# Stepwise substitutions in a nanobody against a Rho-GAP domain-containing protein

The target was a Rho-GAP domain-containing protein from Saprolegniaceae.

Target sequence: MVLFEACFAPEPPASTCCIGAPYGTSHDLHIYYNYEAARFEVKGDAGRSLGAWNMNQHFNLPITHMPRTELRPYTERIPAVLVMLQHQFALHQGHVMPYIFRESPGKAARDRAIAAINSGTFRGADVDDVRIVADLIKVWFRELPTPLLHRVSMAAMDKFVHSEGTALPDLDPTEHAILLWLADLLLHVASAEKSNHMGIEQLSIILAPNLIRLDTPNPMVAVAASKASVDFLRHFLLERRKELAA

Starting nanobody, numbered sequentially rather than by an antibody scheme: QVQLQESGGGLVQAGGSLRLSCAASGGIFATSNMAWFRQAPGKAREFAAGISYDGSSTDYEDSVKGRFTISRDNAKNTMYLQMNSLKPEDTAVYYCAAGDGFLINLLRAEKYYAYWGKGTQVTVSS

Predicted starting complex, target first:
């Protein structure tokens, strides 16, 4: 038991990773998700007793400022909080929950879960409704300072849809890996549509608004952008499903 | 730390049976797709059998269908491979593998699996 627990370290300043470890220092902190303990833990290169970093914020941060970890088969590291949420979703069989992603938990329960994650006190045993996990996934995407699809114009979305998915827009490799991660989660949910009543179309409608930000005062432009994002996500899912079936 | 340990290998005569076990530690078993891969002498490692984390899907290489049965016991964090009607061609090192994520349609894909056991030798004499 003790062999699998990470050491704790003092809470760092606002930056929680050693991005470009400055000038000859070895502050490489390897943050990983301990599946058995259902929490984030730290393993330092120095090998000393580093406590779990108190990850004050897993939400509302640029992706480059979040801890990320390897998750196969993705070629880029995935935000560690998404890996934790994936694990909790699977443990509680979220894919068979009726109307998963569509129905939300109470606001108070969601806010408590976010606070617990940000303070490092969130544990899997505290999940009593998997809809909390699904909602946290939506909130994570919606609260990004820069939305996941920020590089994808409506014209690029339309081109992708018209190409039947072969003209993928230019995406940052990490943003692309996260989109693939989301697609695979949603396809898993859609595979149980007979039980959960959530197919690719319904999931695209629910999830796509969380991937864009509508900064226009023009309601006609906002509606067009929203529809474009739904059509884009739907086709992205359809192409990914074909790719996985091959 | 995630660890996978195979057991149950050995020497058996053609037509015989063996049951391989893979015990998993580190808390990933219940949420992982699991597979058996095998590597015959001088050959590349190949998919033999796979099972989704919820048990809803299984897949088998054509040469083992009907003879091999993959199963899992999530209460014991253990996956099994029942191998019946063994042939000399089944001689290989058998590796247990575990993959994160929800990619149940990729049970055959070696790159999907992040965690590997050290393997157990199965030898089938003619």
């Amino acid at each position: 038991m003790v062999l699998f627990e990470a050491c704790f370290a003092p809470e760092p300043p606002a930056s929680t990773c050693c991005i470009g470890a400055p000038y000859g220092t070895s502050h490489d902190l390897h943050i990983y998700y301990n599946y058995e303990a259902a929490r984030f833990e730290v393993k330092g290169d120095a090998g000393r007793s580093l406590g779990a970093w108190n990850m004050n914020q897993h939400f509302n941060l640029p992706i480059t400022h979040m801890p990320r970890t390897e998750l196969r088969p993705y070629t880029e590291r995935i935000p560690a909080v998404l890996v934790m949420l994936q694990h909790q979703f699977a443990l509680h069989q979220g894919h068979v929950m009726p109307y998963i992603f569509r129905e939300s938990p109470g606001k108070a329960a969601r806010d408590r879960a976010i606070a617990a994650i940000n303070s490092g006190t969130f544990r899997g045993a505290d999940v009593d409704d998997v809809r909390i996990v699904a909602d946290l996934i939506k909130v994570w995407f919606r609260e990004l300072p820069t939305p996941l699809l920020h590089r994808v114009s409506m014209a690029a979305m339309d081109k992708f849809v018209h190409s039947e998915g072969t003209a993928l827009p230019d995406l940052d490799p990490t943003e692309h890996a996260i989109l693939l991660w989301l697609a695979d989660l949603l396809l898993h949910v859609a595979s149980a549509e007979k039980s959960n009543h959530m197919g690719i179309e319904q999931l695209s409608i629910i999830l796509a608004p969380n991937l864009i930000r509508l900064d226009t005062p023009n309601p006609m432009v906002a509606v067009a952008a929203s529809k474009a994002s739904v059509d884009f996500l739907r086709h992205f899912l359809l192409e990914r499903r074909k790719e996985l079936a091959a | 730390q995630v660890q996978l340990q195979e057991s149950g290998g050995g020497l058996v005569q053609a037509g015989g049976s063996l049951r391989l076990s893979c015990a998993a530690s580190g808390g990933i078993f219940a949420t992982s797709n699991m597979a058996w891969f095998r590597q015959a002498p001088g050959k590349a490692r190949e998919f033999a059998a796979g099972i989704s984390y919820d048990g809803s899907s299984t897949d088998y290489e054509d040469s083992v269908k009907g003879r091999f049965t993959i199963s899992r016991d999530n209460a014991k964090n253990t996956m099994y491979l029942q191998m019946n009607s063994l042939k000399p061609e089944d001689t290989a090192v058998y590796y247990c593998a575990a993959g994160d994520g929800f990619l149940i349609n990729l049970l055959r894909a070696e790159k999907y699996y992040a965690y590997w056991g050290k393997g157990t030798q199965v030898t089938v004499s003619s």

Every structure and effect described here came from a structure prediction model, and binding was never measured.

## Step 1: Leu103 to Ile

Leu103, in the nanobody's CDR3 loop, lay against target Pro73 and Asp184. Changing it to Ile improved predicted binding. Ile103 kept those neighbours and also reached target Leu244, so a differently branched side chain of the same size may have fitted the site better. This became the working design.

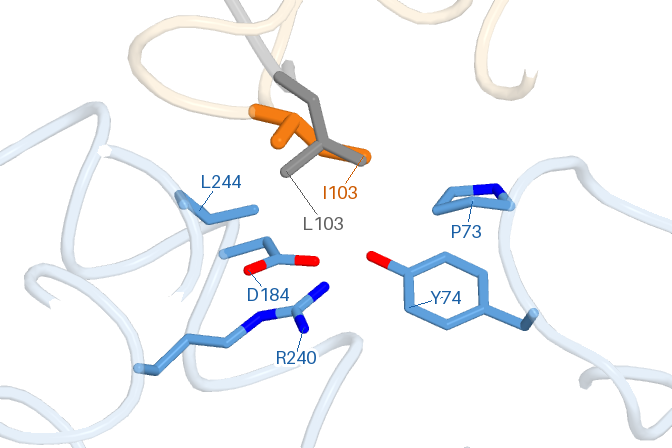
Leu103 to Ile near target Pro73, Asp184 and Leu244, with the old side chain gray, the new one orange and target residues blue. Throughout, dashed lines are the polar contacts of just the one model drawn; a bond that most other predictions lack is treated as absent in the text.

## Step 2: Ala114 to Gly

Ala114 in CDR3, which only grazed target Arg72, was replaced with Gly. Predicted binding was greatly reduced, and the substitution was dropped. Gly114 also grazed Arg72, and binder Asp100 and Leu107 gained contact with target Arg72 and Leu244, respectively. However, hydrogen bonds disappeared between binder Thr31 and target His87, binder Asp100 and target Gln86, and the binder Tyr113 backbone and target Arg72. Glycine's flexibility may have let the loop settle differently, at a cost in this particular sequence.

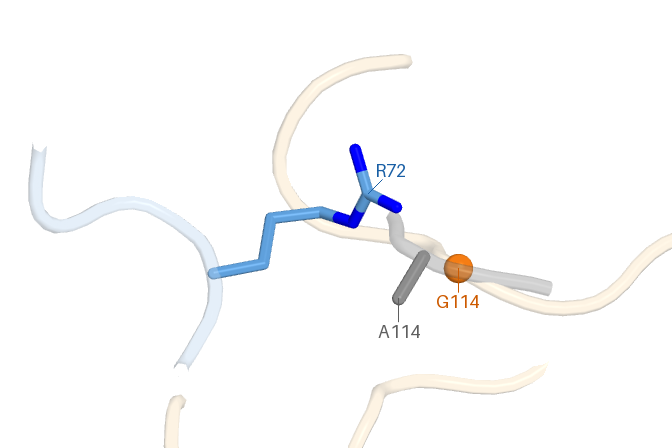
Ala114 to Gly beside target Arg72.

## Step 3: Ile103 to Trp and Ala114 to Gly

Binder Ile103, which touched target Pro73, Asp184 and Leu244, became Trp, while Ala114, at the edge of target Arg72, again became Gly. The pair reduced predicted binding and was not kept.

Trp103 lay against target Gln86 instead and made a backbone hydrogen bond to target His188, while Gly114 remained marginal. Binder Asp100 traded its hydrogen bond to Gln86 for a salt bridge with Arg72, and binder Phe102 lost contact with target Leu185 and His188. The bulky indole may have displaced its neighbour.

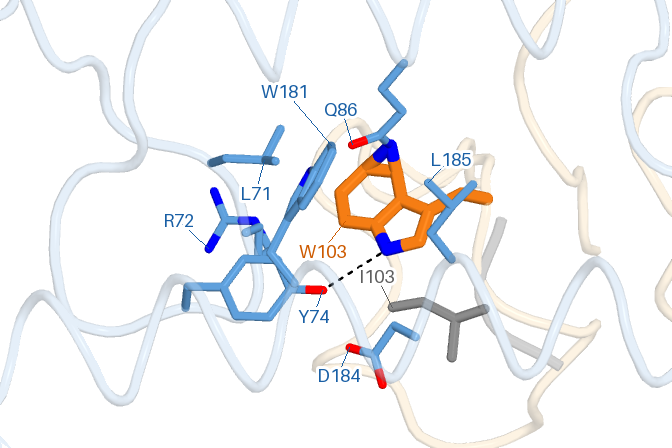
Ile103 to Trp near target Gln86, Asp184 and Leu185, with the old binder laid onto the new pose.

## Step 4: Asp54 to Leu, Asp100 to Phe, Gly101 to Phe and Ile104 to Pro

Asp54 in CDR2 hydrogen-bonded to target His95, and Asp100 in CDR3 to target Gln86; binder Gly101 and Ile104 had no lasting contacts. With Leu, Phe, Phe and Pro in their respective places, predicted binding was reduced, so the working design stood.

Leu54 touched target Gln93 and His95, and Phe100 met target Tyr35, Gln86 and His87. Phe101 only brushed Gln86, and Pro104 found no stable partner. The added packing apparently did not repay the lost hydrogen bonds, although proline could also have strained the loop.

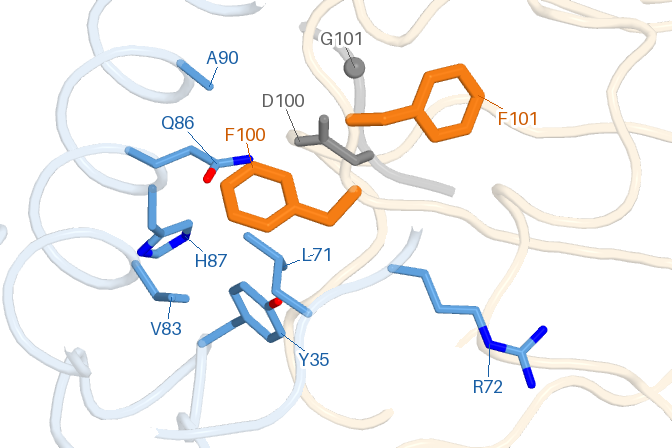
Asp100 to Phe and Gly101 to Phe near target Tyr35, Gln86 and His87.

## Step 5: Gly101 to Leu and Tyr113 to Phe

Leu replaced binder Gly101, which had no regular partner, and Phe replaced Tyr113, whose backbone hydrogen-bonded to target Arg72. A large reduction in predicted binding followed, and neither was retained.

Leu101 contacted target Tyr35, Leu71, Gln86 and His87, but Phe113 scarcely reached Arg72. Binder Asp100 lost its bond to Gln86, and binder Ile103 left target Leu244. A side chain at 101 may have shifted CDR3, though the missing hydroxyl at 113 could also have mattered.

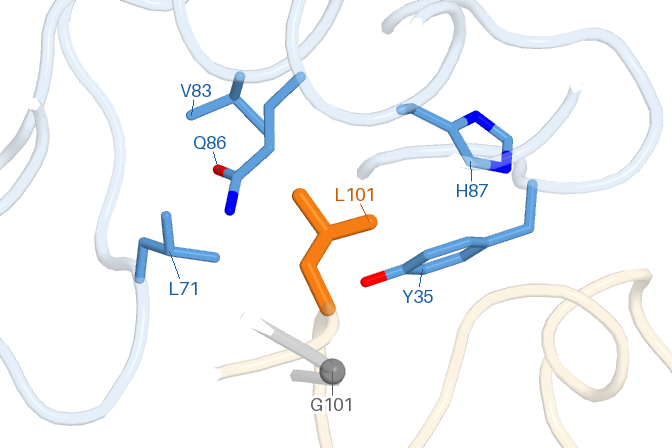
Gly101 to Leu near target Tyr35, Leu71, Gln86 and His87, with the old binder superimposed on the new pose.

## Step 6: Tyr53 to His, Asp54 to Asn, Gly101 to Tyr and Tyr113 to Asn

Tyr53 in CDR2 rested on target Ala90, His95 and His188, hydrogen-bonding to the histidines. It became His, while binder Asp54 (bonded to His95) and Tyr113 (bonded to target Arg72) became Asn, and the unengaged Gly101 became Tyr. Predicted binding was sharply reduced, and the set was discarded. The nanobody could not be placed reliably, leaving no contacts to explain the result.

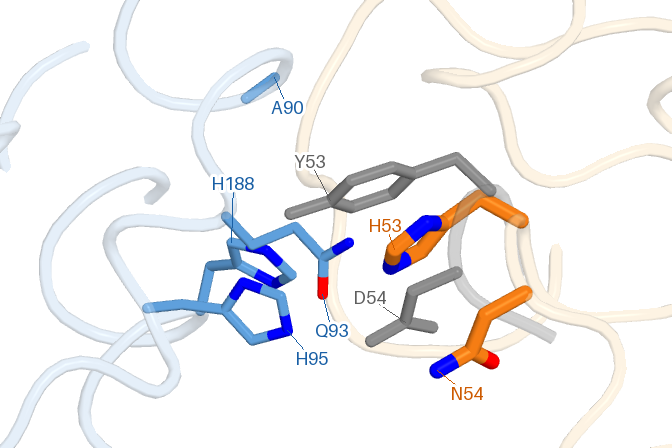
Tyr53 to His and Asp54 to Asn with target Ala90, Gln93, His95 and His188.

## Step 7: Ala30 to Pro and Ile104 to Leu

Ala30 in CDR1, which skimmed target Leu91, became Pro, and binder Ile104, without a stable contact, became Leu. Predicted binding was essentially unchanged, and the step 1 sequence remained the working design. Pro30 settled against Leu91 and Leu104 against target His188, but binder Asp100 lost its hydrogen bond to target Gln86. The gains and the loss may have cancelled.

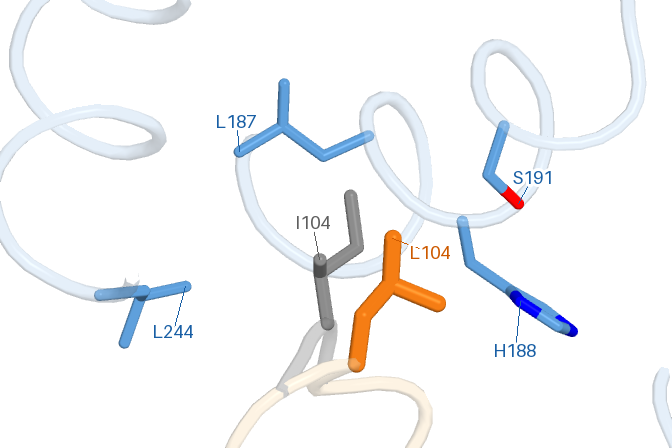
Ile104 to Leu near target Leu187, His188, Ser191 and Leu244.

## Step 8: Asp100 to Asn, Ile104 to Thr, Leu107 to Lys and Ala114 to Gly

In CDR3, Asp100 hydrogen-bonded to target Gln86, Ile104 and Leu107 had no persistent partners, and Ala114 grazed target Arg72. Substituting Asn, Thr, Lys and Gly, respectively, improved predicted binding, and all were carried forward.

Asn100 preserved the Gln86 bond with a neutral amide. Thr104 lightly touched target His188 and Ser191, and Lys107 stayed unengaged. The backbone hydrogen bond to Arg72 passed from binder Tyr113 to Gly114, while binder Tyr112 gained contact with target Leu244 and binder Tyr115 with Arg72. No single substitution could be credited. Since Gly114 alone had been strongly unfavorable, its effect probably depended on the rest of the loop.

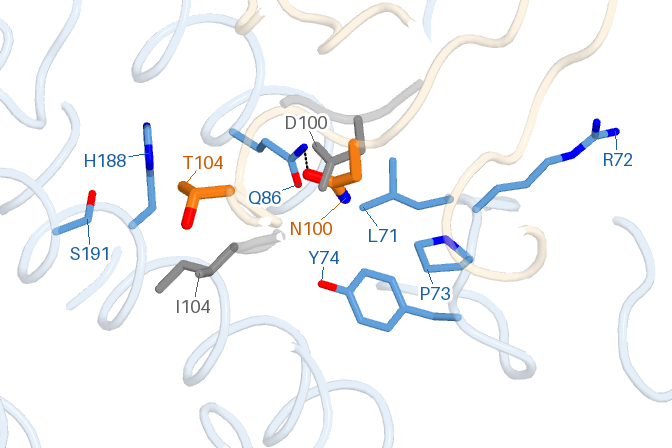
Asp100 to Asn and Ile104 to Thr with target Arg72, Gln86, His188 and Ser191.

## Step 9: Thr104 to Ile and Tyr112 to Asp

Binder Thr104, in faint contact with target His188 and Ser191, reverted to Ile, and Tyr112, lying on target Pro73 and Leu244, became Asp. Predicted binding improved, giving a new working design.

Ile104 now sat against target Leu187 and His188, and Asp112 kept only Pro73. Binder Asn100 gained contact with Pro73 and a hydrogen bond to the target Arg72 backbone, and binder Asp54 closed in on target His95. Binder Ile103 released Leu244, while Gly114 lost its bond to Arg72 and Tyr115 its packing there. A hydrophobic residue plausibly suited the helical surface around Leu187 better than Thr, though its effect was not separated from that of Asp112.

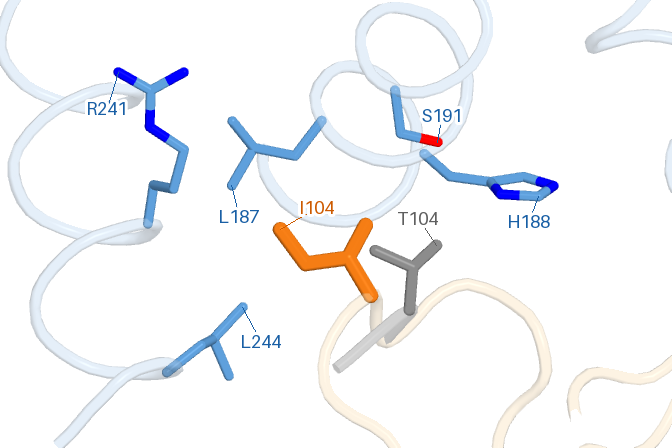
Thr104 to Ile near target Leu187, His188 and Ser191.

## Step 10: Asp54 to Gln

Binder Asp54, which both touched and hydrogen-bonded to target His95, was changed to Gln. This greatly reduced predicted binding, and Asp was retained.

Gln54 kept the same interactions, and binder Gly114 and Tyr115 gained hydrogen bonds to target Arg72. In CDR1, however, Ile28 left target Tyr35, and Thr31 lost its bond to target His87 and its contact with target Leu91. Holding His95 with a longer side chain may have tilted CDR1 away; the lost charge may also have counted.

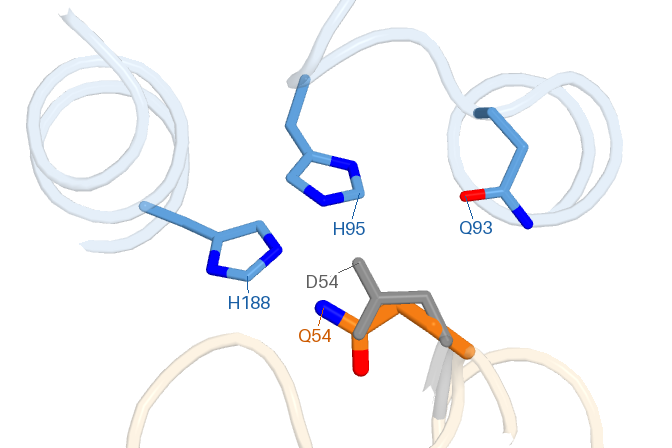
Asp54 to Gln with target Gln93, His95 and His188.

## Step 11: Tyr53 to Phe, Asn100 to Trp, Asn105 to Ile and Lys111 to Tyr

Binder Tyr53 hydrogen-bonded to target His95 and His188, Asn100 to target Arg72 and Gln86, and the Lys111 backbone to Arg72, while Asn105 touched target Leu244. With Phe53, Trp100, Ile105 and Tyr111 in place, predicted binding was heavily reduced, and the variant was set aside. No dependable arrangement of the complex emerged, so the loss of side-chain hydrogen bonds at 53 and 100 was only a possible cause.

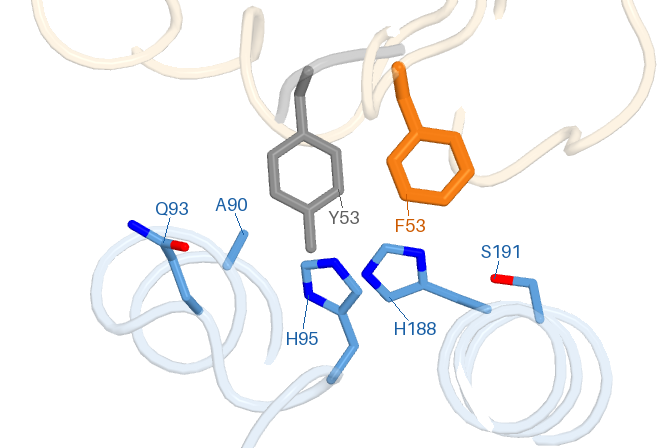
Tyr53 to Phe near target Ala90, His95 and His188.

## Step 12: Asp112 to Thr

Thr replaced binder Asp112, which rested on target Pro73. Predicted binding was reduced, so Asp stayed. Thr112 hardly reached Pro73, although CDR3 gained contacts elsewhere, including a hydrogen bond from Asn100 to target Tyr74. Binder Thr31 lost its bond to target His87, and at target His95 the hydrogen bond from binder Asp54 and the packing of Tyr53 were lost. As in step 10, gains in CDR3 seemed not to offset losses in the other loops.

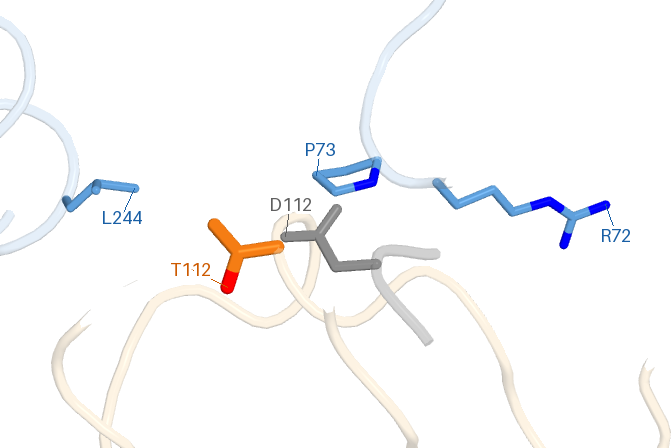
Asp112 to Thr with target Arg72, Pro73 and Leu244.

## Step 13: Asn100 to Leu and Phe102 to Trp

Binder Asn100, bonded to target Arg72 and Gln86, became Leu. Binder Phe102, nestled among target Gln86, Phe89, Trp181, Asp184, Leu185 and His188, became Trp. The result was greatly reduced predicted binding, and neither was adopted.

Leu100 touched target Leu71 and Tyr74 without the former hydrogen bonds, and Trp102 no longer reached Phe89 or Trp181. Binder Asp54 also left target His95, and binder Lys111 lost its bond to Arg72. The missing amide, an oversized ring or both were probably responsible.

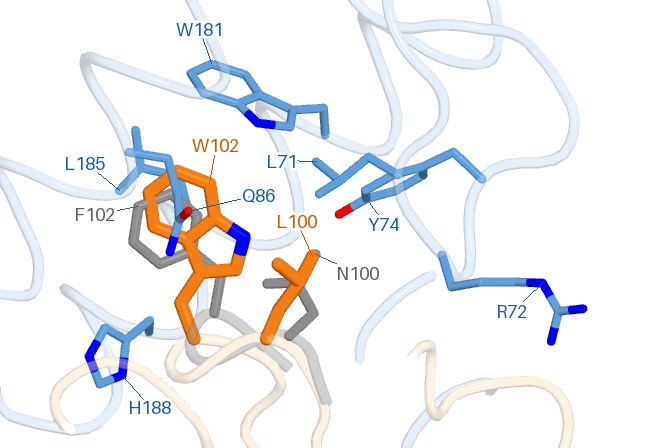
Phe102 to Trp and Asn100 to Leu near target Leu71, Tyr74, Gln86, Trp181 and Leu185.

## Step 14: Tyr53 to Phe, Phe102 to Thr, Ile104 to Thr and Tyr113 to Phe

Binder Tyr53 (bonded to target His95 and His188) and Tyr113 (bonded to target Arg72) became Phe. Binder Phe102 (beside target Phe89 and Leu185) and Ile104 (on target Leu187 and His188) became Thr. Predicted binding was severely reduced, and the working design was kept. The placement was too uncertain to yield contacts, but small polar residues would be expected to cover these partly hydrophobic sites poorly.

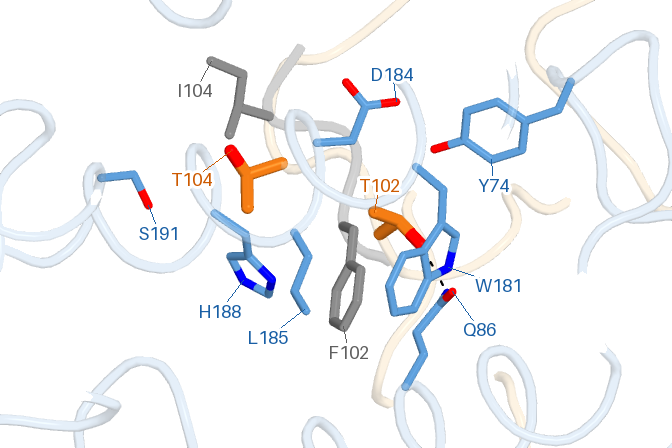
Phe102 to Thr and Ile104 to Thr with target Gln86, Trp181, Leu185 and His188.

## The final design and what the predictions favored

The best design came from step 9. It differed from the start by Asp100 to Asn, Leu103 to Ile, Leu107 to Lys, Tyr112 to Asp and Ala114 to Gly, with greatly improved predicted binding and a confidently modelled interface.

Final sequence: QVQLQESGGGLVQAGGSLRLSCAASGGIFATSNMAWFRQAPGKAREFAAGISYDGSSTDYEDSVKGRFTISRDNAKNTMYLQMNSLKPEDTAVYYCAAGNGFIINLKRAEKDYGYWGKGTQVTVSS

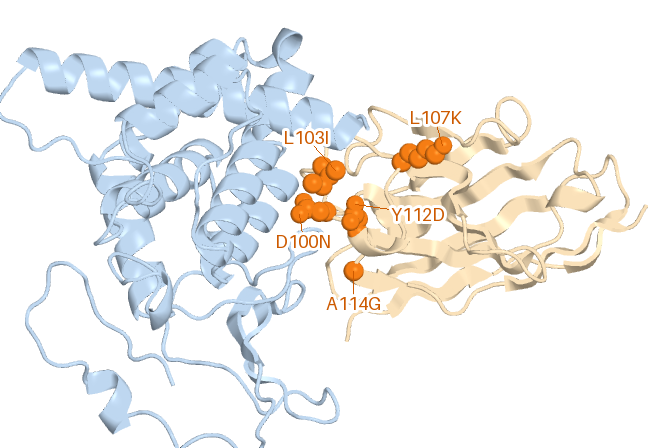
The final complex, with the target pale blue, the binder pale orange and side chains that differ from the start as orange spheres.

The predictions favored a hydrophobic CDR3 centre: Phe102 between the target helices bearing Phe89 and Leu185, Ile103 against target Pro73 and Asp184, and Ile104 on target Leu187 and His188. Around it they favored hydrogen-bonding side chains, with Asn100 linking target Arg72 and Gln86, Tyr53 linking target His95 and His188, and a short Asp54 at His95. Binder Asp112 was preferred to Thr beside Pro73, while the backbones of binder Lys111 and Tyr113 held Arg72. In CDR1, Ile28 on target Tyr35 and Thr31 at target His87 extended the interface.

The predictions disfavored Gln at binder position 54, and Gly114 introduced alone. Hydrophobic residues at 100, large side chains at 101, Trp at 103 and replacements of Tyr53, Phe102 or Tyr113 also fared poorly, although these were tested only in combinations. Extra packing generally brought no predicted benefit when the hydrogen bonds to target Gln86, His87 or His95 were lost.